# Mutating an antibody Fv against a polymerase nucleotidyl transferase domain

The target was a bacterial polymerase nucleotidyl transferase domain-containing protein.

Target sequence: MTGQIDMTPQERAIVLRILNEIVPDREVRAFGSRVTGKAKPFSDLDLAIMGDAPLSLGTRARLEEAFSESQLPWKVDVIDWLKIDTDFQNIIRKNWIILEL

Starting Fv, numbered sequentially along each chain (H: heavy, L: light; target residues carry no prefix): VH: DVQLQESGPSLVKPSQTLSLTCSVTGDAFLIYVWSWIRKFPGNRLEYMGYVTYLGSTNYNPSLKSRISITRDTSKNQYYLDLNSVTTEDTATYYCANNRLKYWGQGTLVTVSA VL: DIVLTQSPATLSVTPGNSVSLSCRASQSVSRNLHWYQQKSHESPRLLIKYASRLESGIPSRFSGSGSGTDFTLSINSVETEDFGMYFCQQFLHTPRTFGGGTKLEIK

Here is the predicted structure of the unmutated complex.
């Protein structure tokens, strides 16, 4: 099932630039209201960072700082897929899509 | 539309440094990460490494002591330097984006005395 | 390094028939595997992303499946333009690696 993430092309470009700079080797998945179609104008963008090892504290801090300092009109919540419990993982995977870098 | 093109010498002597340029034309804003890949005689492909827009690098460990990938974003040019080459570095060299969707045409570099 | 073993090395087929190409990884790569086509004197062309997602502009006769260590590229009703080399590529483990390729040739 093909889905779209509720964001403008300009917003998408900012997100992709940050992800490509800081986590160019990671698969990233979007979830939450911007994927399910239930987003309000200022709803967060929810991103899961995939991979075979947890994000380093430094990498996570760089992502949070870069998104916070960006021109995006809403917050970006970044989670580390390997650090959340299985119940939460099961909820997220019901409605997620790959954010192609 | 994005075009990538490799340029540089086609013949390099052993022990010298192989230096190549990747030039990007068209919609350069589509490229955030620059990869170098090479194809040896016999069709074996090797991912060499990348540089990001802000200059962060990640190199194949097999090349780490010899490789440097740099960029000049004001010129939309990205560079490969491979030091101390041997005949085993003879290959076709490609530049590409992060996920290897956009590729240059490739340039054959022969390392020979 | 993660080894990607492609089989068969060469596959001869009459146009119109369907084929499947195998790529097996030495460790799980999850779904972080791309498929490429390379024709003589051309650069590689991305066909399939993330094991199963068809790249824009690629004919629907191409499809991919698999996860973990066992992956398949399928071509339904091979056309003459499909002959050439096919490579798989993993990008979960550093360094990123390619398979040795399968040559698809006319029977």
């Amino acid at each position: 099932m093909t889905g779209q993430i509720d964001m403008t092309p300009q917003e998408r470009a900012i997100v992709l630039r940050i992800l490509n700079e800081i986590v160019p080797d990671r698969e990233v998945r979007a979830f939450g209201s911007r994927v399910t179609g239930k987003a309000k104008p200022f709803s967060d963008l929810d991103l899961a960072i995939m991979g075979d090892a947890p994000l380093s504290l430094g990498t996570r801090a760089r992502l949070e700082e870069a998104f916070s300092e960006s021109q995006l009109p809403w917050k970006v919540d970044v989670i580390d897929w390997l650090k959340i419990d299985t119940d939460f993982q099961n909820i997220i995977r019901k409605n997620w899509i790959i954010l192609e870098l | 539309d994005v075009q990538l093109q490799e340029s540089g010498p086609s013949l390099v002597k052993p022990s010298q440094t192989l230096s190549l340029t990747c030039s990007v034309t068209g919609d350069a804003f589509l490229i955030y990460v620059w990869s170098w890949i090479r194809k040896f005689p016999g069709n074996r492909l090797e991912y060499m490494g990348y540089v990001t827009y802000l200059g962060s690098t990640n190199y194949n460990p097999s090349l780490k002591s010899r490789i440097s990938i740099t960029r000049d974003t004001s010129k939309n040019q990205y560079y490969l330097d491979l030091n101390s080459v041997t005949t085993e570095d003879t290959a076709t060299y490609y530049c590409a984006n992060n996920r290897l969707k956009y590729w240059g045409q490739g340039t054959l570099v022969t390392v020979s005395a | 390094d993660i080894v990607l073993t492609q089989s068969p090395a060469t596959l001869s087929v009459t146009p119109g028939n369907s084929v499947s190409l195998s790529c097996r990884a030495s460790q799980s790569v999850s779904r972080n595997l791309h498929w490429y086509q390379q024709k003589s004197h051309e650069s590689p062309r991305l066909l399939i992303k993330y094991a199963s997602r068809l790249e824009s502009g690629i004919p629907s006769r191409f499809s991919g499946s698999g996860s973990g260590t066992d992956f398949t590229l399928s071509i339904n009703s091979v056309e003459t333009e499909d002959f050439g080399m096919y490579f798989c590529q993993q990008f979960l483990h550093t360094p990123r690696t390619f398979g040795g390729g399968t040559k698809l040739e006319i029977k």

Nothing here was measured: every structure and every effect on binding came from a predictive model.

## Round 1: H:N58→K + L:H93→K

H:N58 in CDR-H2 only grazed D25, while L:H93 in CDR-L3 lay against D52 and hydrogen-bonded to it. The pair of mutations was predicted to improve binding, and the variant became the parent sequence. H:K58 formed a salt bridge with D25, and L:K93 another with D52. Both lysines probably suited these acidic loops, though their contributions could not be separated.

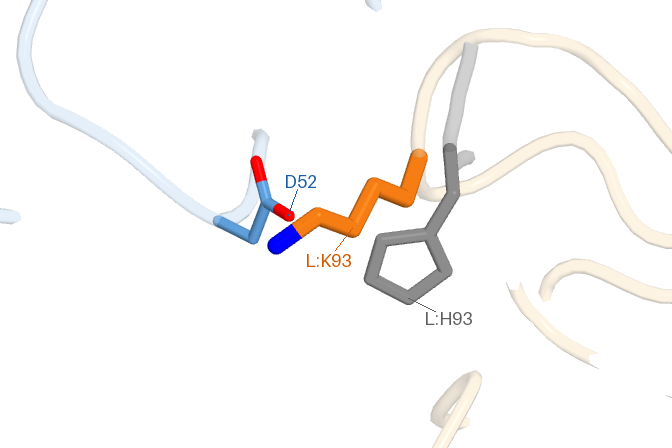
L:H93→K beside D52, with the old side chain gray, the new one orange and the target blue. Throughout, dashed lines are the polar contacts of just the one model drawn; the text follows the consensus of the predictions, so the two can differ.

## Round 2: H:Y53→M + L:Y50→R

H:Y53 in CDR-H2 made marginal contact with E21, and L:Y50 in CDR-L2 rested on E27, I98 and E100. The variant ranked about level with the parent sequence, which was kept. H:M53 hydrogen-bonded to E21 through its backbone. L:R50 paired with E27 but gave up I98 and E100 and approached the positive R29, so gains and losses may have cancelled. In CDR-H1, H:Y32 left R17 and N20, while the H:I31 backbone engaged N20.

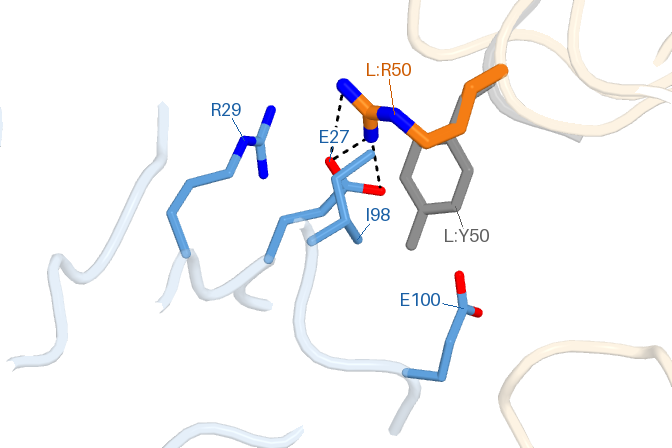
L:Y50→R with E27, R29, I98 and E100.

## Round 3: H:F29→L + H:N98→G

H:F29 in CDR-H1 had no persistent target contact, whereas H:N98 in CDR-H3 hydrogen-bonded to N20 and the P24 backbone. These mutations were predicted to destabilize the complex severely and were dropped. Neither new residue held the target. Losing the asparagine amide was the likelier cause, although H:F29 may have supported its own loop.

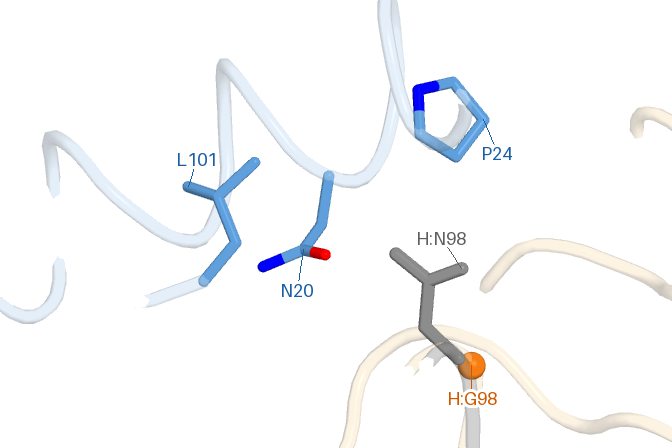
H:N98→G with N20, P24 and L101.

## Round 4: H:Y32→I + L:Y50→W

H:Y32 lay on the helix at L16, R17 and N20, and L:Y50 covered E27, I98 and E100. By the model, the variant was far less likely to bind. It could not be placed reliably on the target, so no contacts were available to show which mutation was responsible.

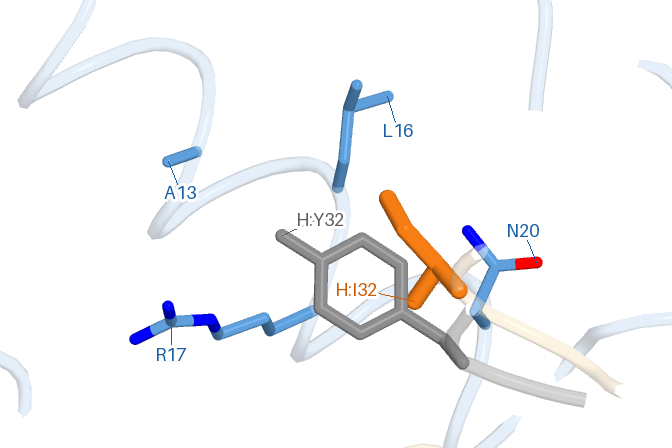
H:Y32→I with A13, L16, R17 and N20.

## Round 5: H:T52→Y + L:K49→Y

H:T52 in CDR-H2 hydrogen-bonded to E21, and the framework residue L:K49 formed a salt bridge with E100. The double tyrosine variant ranked much lower, with no dependable binding geometry. A large ring may not have fitted where threonine met the helix, and the second mutation removed a complementary charge.

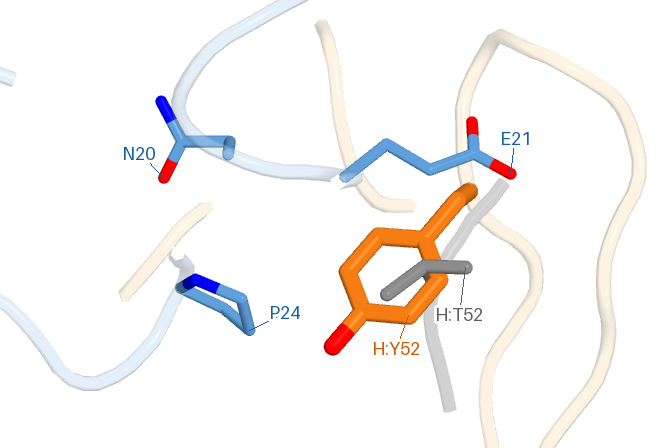
H:T52→Y with N20, E21 and P24.

## Round 6: H:Y50→H + L:R53→S

H:Y50 in CDR-H2 sat against P24 and D25, hydrogen-bonding to the aspartate. L:R53 in CDR-L2 touched I98 and paired with E100. Predicted binding was badly impaired, and the model settled on no clear arrangement. Both replacements were shorter and plausibly fell short of their acidic partners.

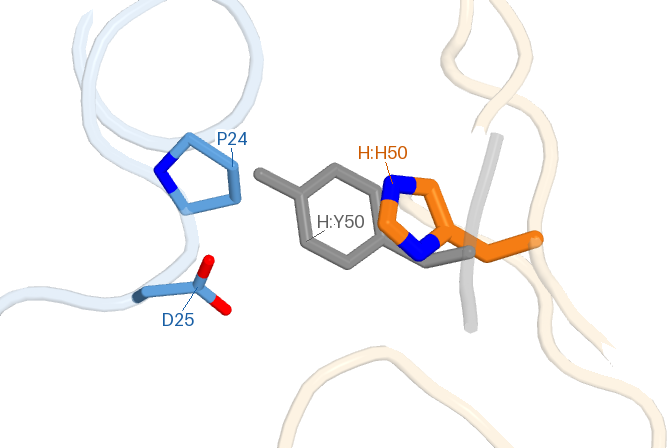
H:Y50→H with P24 and D25.

## Round 7: H:R99→K + L:L92→V

H:R99 in CDR-H3 hydrogen-bonded to the R26 backbone and leaned on L101, while L:L92 in CDR-L3 touched G51 and D52. Conservative as they were, the mutations ranked lower. H:K99 kept L101 but bonded to the P24 backbone instead, and L:V92 retained only D52. Arginine's broad guanidinium group and leucine's reach may both have mattered.

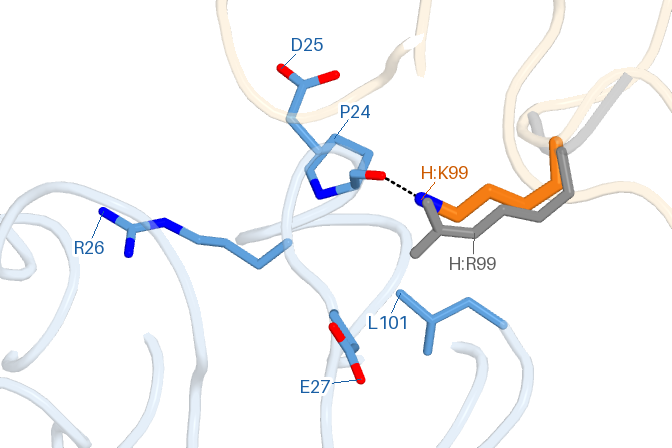
H:R99→K with P24, D25, R26, E27 and L101.

## Round 8: H:T52→A + L:K93→R

H:T52 supplied a hydrogen bond to E21, and L:K93 the salt bridge to D52. The model predicted a strongly destabilized complex. H:A52 still touched E21 but could not bond to it, and L:R93 lost D52. H:S56 and L:S30 picked up those acids, but H:Y50 and H:K58 both let go of D25, suggesting that the disturbance had spread across CDR-H2.

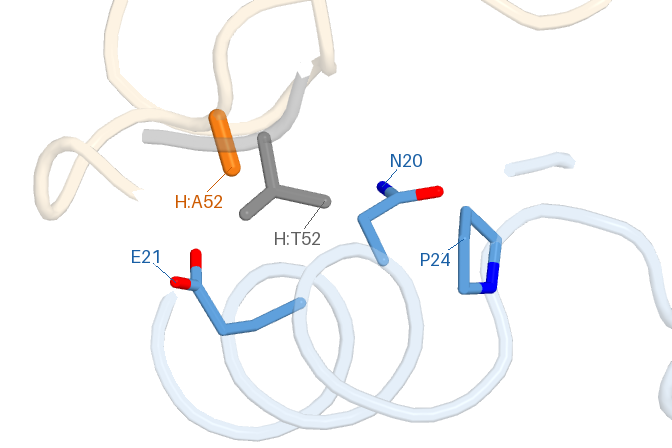
H:T52→A with N20, E21 and P24.

## Round 9: H:S56→R + L:Y50→N

H:S56 in CDR-H2 brushed E21 and R62, and L:Y50 still rested on E27, I98 and E100. This variant was more likely to bind, by the model, and became the new parent sequence.

L:N50 hydrogen-bonded to E27 while keeping I98, perhaps suiting this partly acidic patch better than a ring. H:R56 sat near the like-charged R62, which explained no gain. CDR-H1 also shifted: H:L30 met R17, and H:I31 met L16 and bonded to N20 through its backbone. Meanwhile H:Y32 left the helix and H:N98 released N20. A similar shift had brought no net benefit in round 2, so it was probably not the whole explanation.

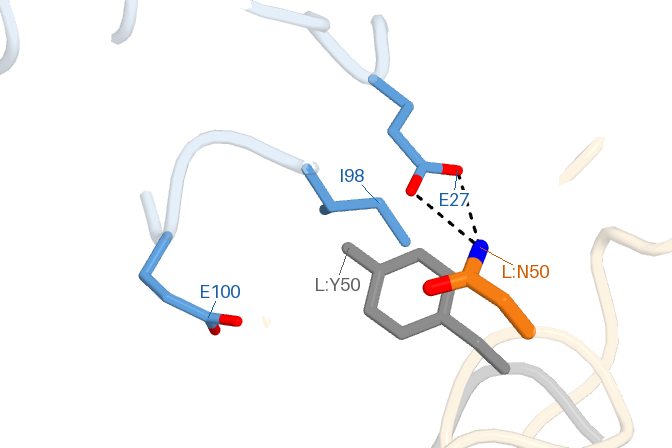
L:Y50→N with E27, I98 and E100.

## Round 10: H:Y32→L + L:N50→Y

H:Y32 now touched L101, and L:N50 held E27 and I98. The mutations were predicted to impair binding and were not retained. H:L32 moved to N20, and H:N98 regained its bond there, but H:L30 and H:I31 lost their helix contacts. L:Y50 covered its former patch without hydrogen-bonding to E27. Either loss could have contributed.

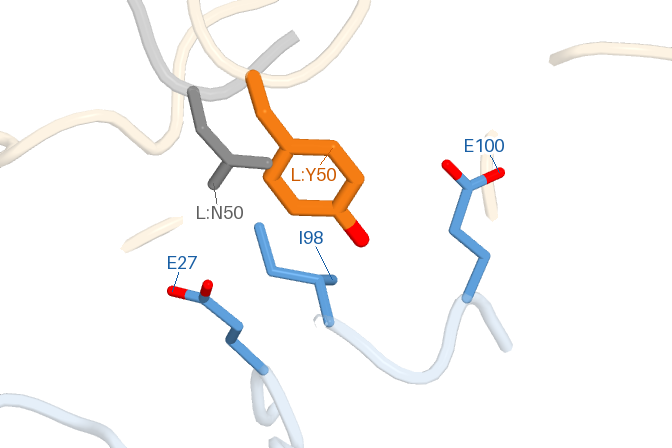
L:N50→Y with E27, I98 and E100.

## Round 11: L:N50→Y + L:L92→I

L:N50 bonded to E27, and L:L92 lay against D52. The variant ranked below the parent sequence. This time L:Y50 did hydrogen-bond to E27, so that bond alone could not account for the preference. L:I92 scarcely reached D52, hinting, as valine had, that a β-branched side chain fitted less well.

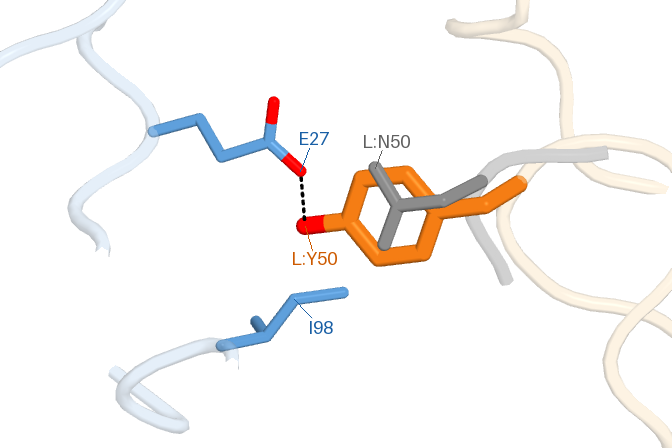
L:N50→Y with E27 and I98.

## Round 12: H:Y32→R + H:Y50→F

H:Y32 contacted L101, while H:Y50 lay on P24 and bonded to D25. A large destabilization was predicted. H:F50 kept P24 but, lacking the hydroxyl, lost D25. H:R32 came up against the positive R17, and the H:L30 and H:I31 contacts disappeared. Repulsion probably compounded the missing hydrogen bond.

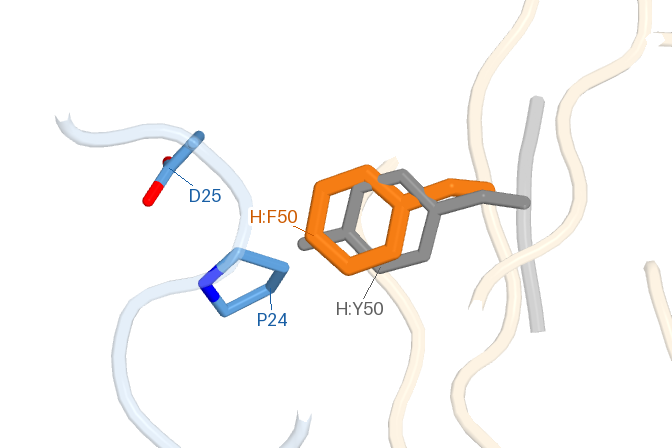
H:Y50→F with P24 and D25.

## Round 13: H:N98→W + L:N32→H

H:N98 hydrogen-bonded to the P24 backbone, and L:N32 in CDR-L1 only skimmed E27. The model found binding far less likely and gave no trustworthy placement. Together with the glycine in round 3, this suggested that H:98 needed a compact polar side chain, though neither mutation was tested alone.

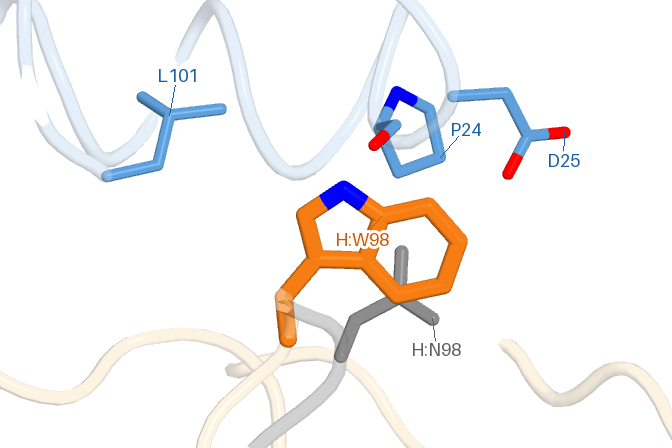
H:N98→W with P24, D25 and L101.

## Round 14: L:K49→I + L:R53→G

Both original residues formed salt bridges with E100, and L:R53 also touched I98. Replacing them was predicted to impair binding. L:I49 just reached I98, L:G53 made no lasting contact, and CDR-H1 slipped back to its earlier arrangement. Leaving E100 unpaired was the likely cost. Since the drop was milder than in rounds 5 and 6, the heavy-chain mutations probably did much of the damage there.

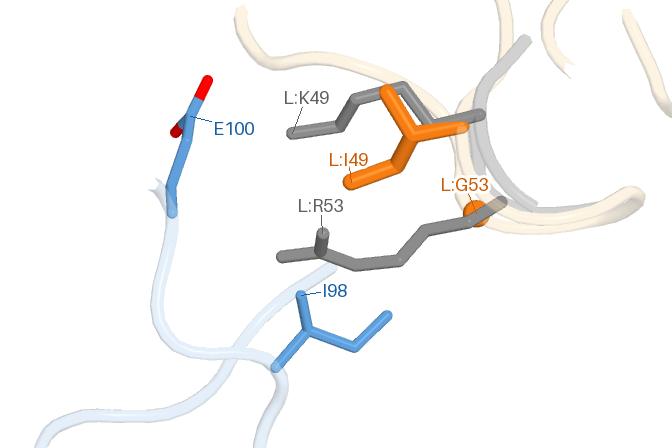
L:K49→I and L:R53→G with I98 and E100.

## Round 15: H:Y50→P + H:R56→K

H:Y50 held P24 and D25, and H:R56 lay near R62. The variant ranked far lower and could not be docked with confidence. Lysine preserved the charge, so proline was the stronger suspect: it removed both ring and hydroxyl and may have distorted the strand.

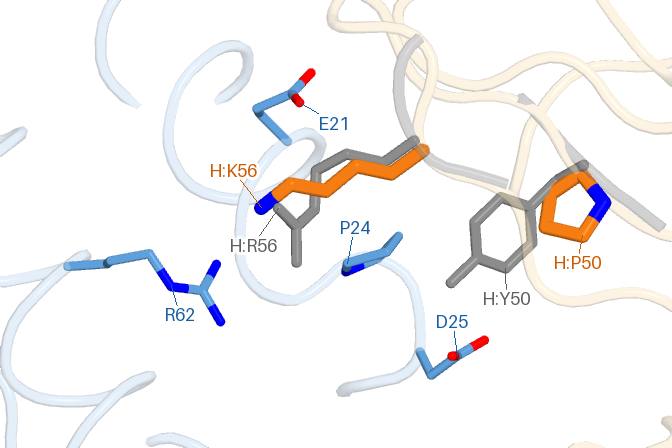
H:Y50→P and H:R56→K laid onto the parent sequence's pose, with E21, P24, D25 and R62.

## Round 16: H:R56→T + L:N50→Y

H:R56 faced R62, while L:N50 bonded to E27 and touched I98. The pair was predicted to destabilize the complex. H:T56 made only glancing contact with E21, and L:Y50 lay on E27 and I98 without a hydrogen bond. Relieving the apparent repulsion was not enough to help, and every return to L:Y50 had now ranked lower, albeit always with another mutation.

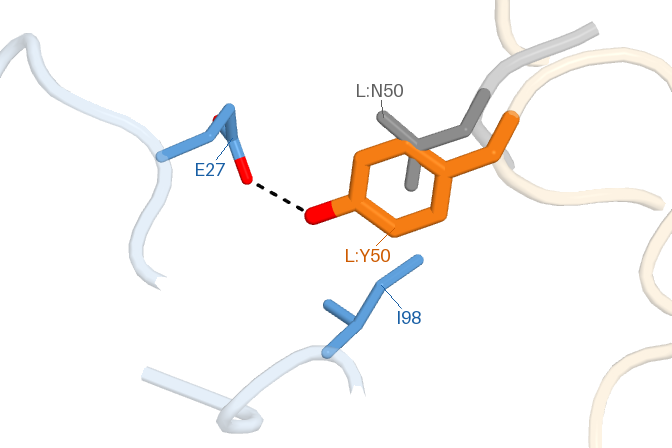
L:N50→Y with E27 and I98.

## Round 17: H:R99→Y + L:T94→P

H:R99 bonded to the backbones of P24 and R26 and touched L101, while L:T94 in CDR-L3 grazed D25. Binding became less likely, by the model. H:Y99 lay on E100 and made a main-chain hydrogen bond with L101, L:P94 settled against D25, and CDR-H1 reverted. The new contacts apparently did not replace arginine's hold on the loop backbone.

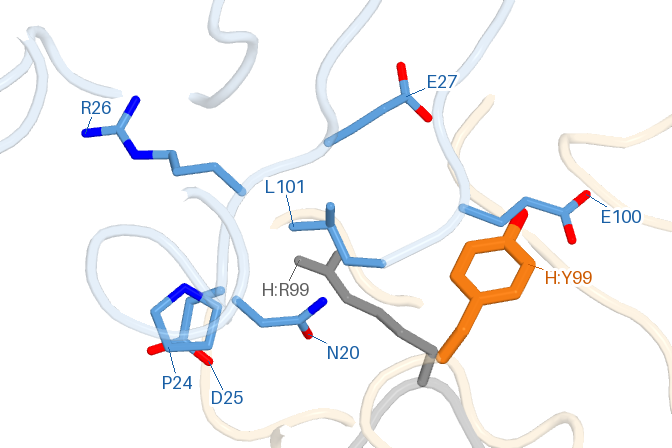
H:R99→Y with N20, P24, D25, R26, E27, E100 and L101.

## Round 18: H:Y50→F + H:R56→M

H:Y50 provided its hydrogen bond to D25, and H:R56 sat beside R62. The mutations were predicted to impair binding sharply. H:F50 and H:M56 both rested on P24, but neither engaged D25, and CDR-H1 again reverted. A second steep fall with phenylalanine, alongside a different partner mutation, pointed to the tyrosine hydroxyl.

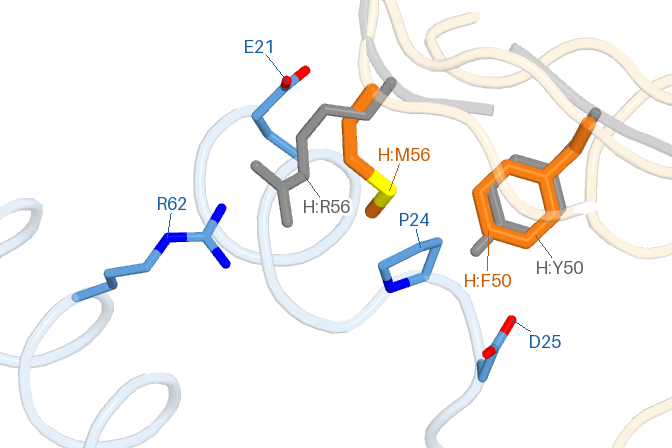
H:Y50→F and H:R56→M with E21, P24, D25 and R62.

## The final design

The round 9 variant ranked highest, carrying H:S56→R + H:N58→K + L:Y50→N + L:H93→K. It ranked above the starting Fv, with a moderately confident predicted interface.

Final sequence: VH: DVQLQESGPSLVKPSQTLSLTCSVTGDAFLIYVWSWIRKFPGNRLEYMGYVTYLGRTKYNPSLKSRISITRDTSKNQYYLDLNSVTTEDTATYYCANNRLKYWGQGTLVTVSA VL: DIVLTQSPATLSVTPGNSVSLSCRASQSVSRNLHWYQQKSHESPRLLIKNASRLESGIPSRFSGSGSGTDFTLSINSVETEDFGMYFCQQFLKTPRTFGGGTKLEIK

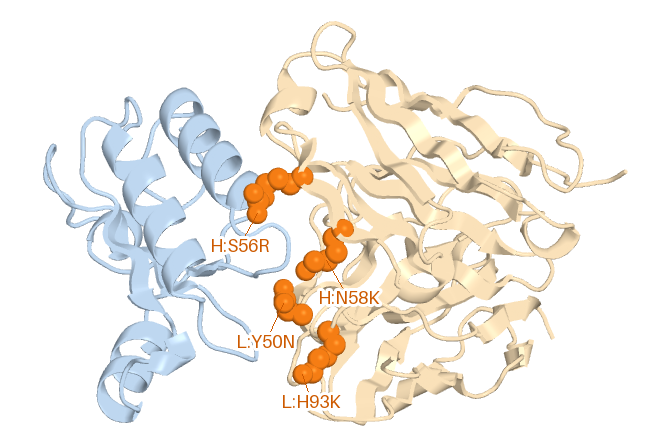
The whole final complex, with the target pale blue, the binder pale orange and the mutated side chains as orange spheres.

## What the predictions favor against this target

The predictions favored precise polar contacts to E21 and the P24–R26 loop. That meant tyrosine at H:50 for D25, a small hydroxyl side chain at H:52 for E21, and asparagine at H:98 and arginine at H:99 for the loop backbone. Every variant altering H:50, H:52 or H:98 ranked far lower, although mutations always came in pairs.

Around this core, the model preferred positive charges facing acids: H:K58 and L:R96 at D25, L:K93 at D52, and L:K49 and L:R53 at E100. It also favored asparagine at L:50 beside E27, leucine at L:92, and nonpolar CDR-H1 contacts along the helix. H:R56 belonged to the best design without a clear structural reason.

The changes to avoid, by these predictions, were removing the H:50 or H:52 hydroxyl, crowding H:52 or H:98 with aromatic rings, stripping the charges around E100, and placing arginine at H:32 against R17.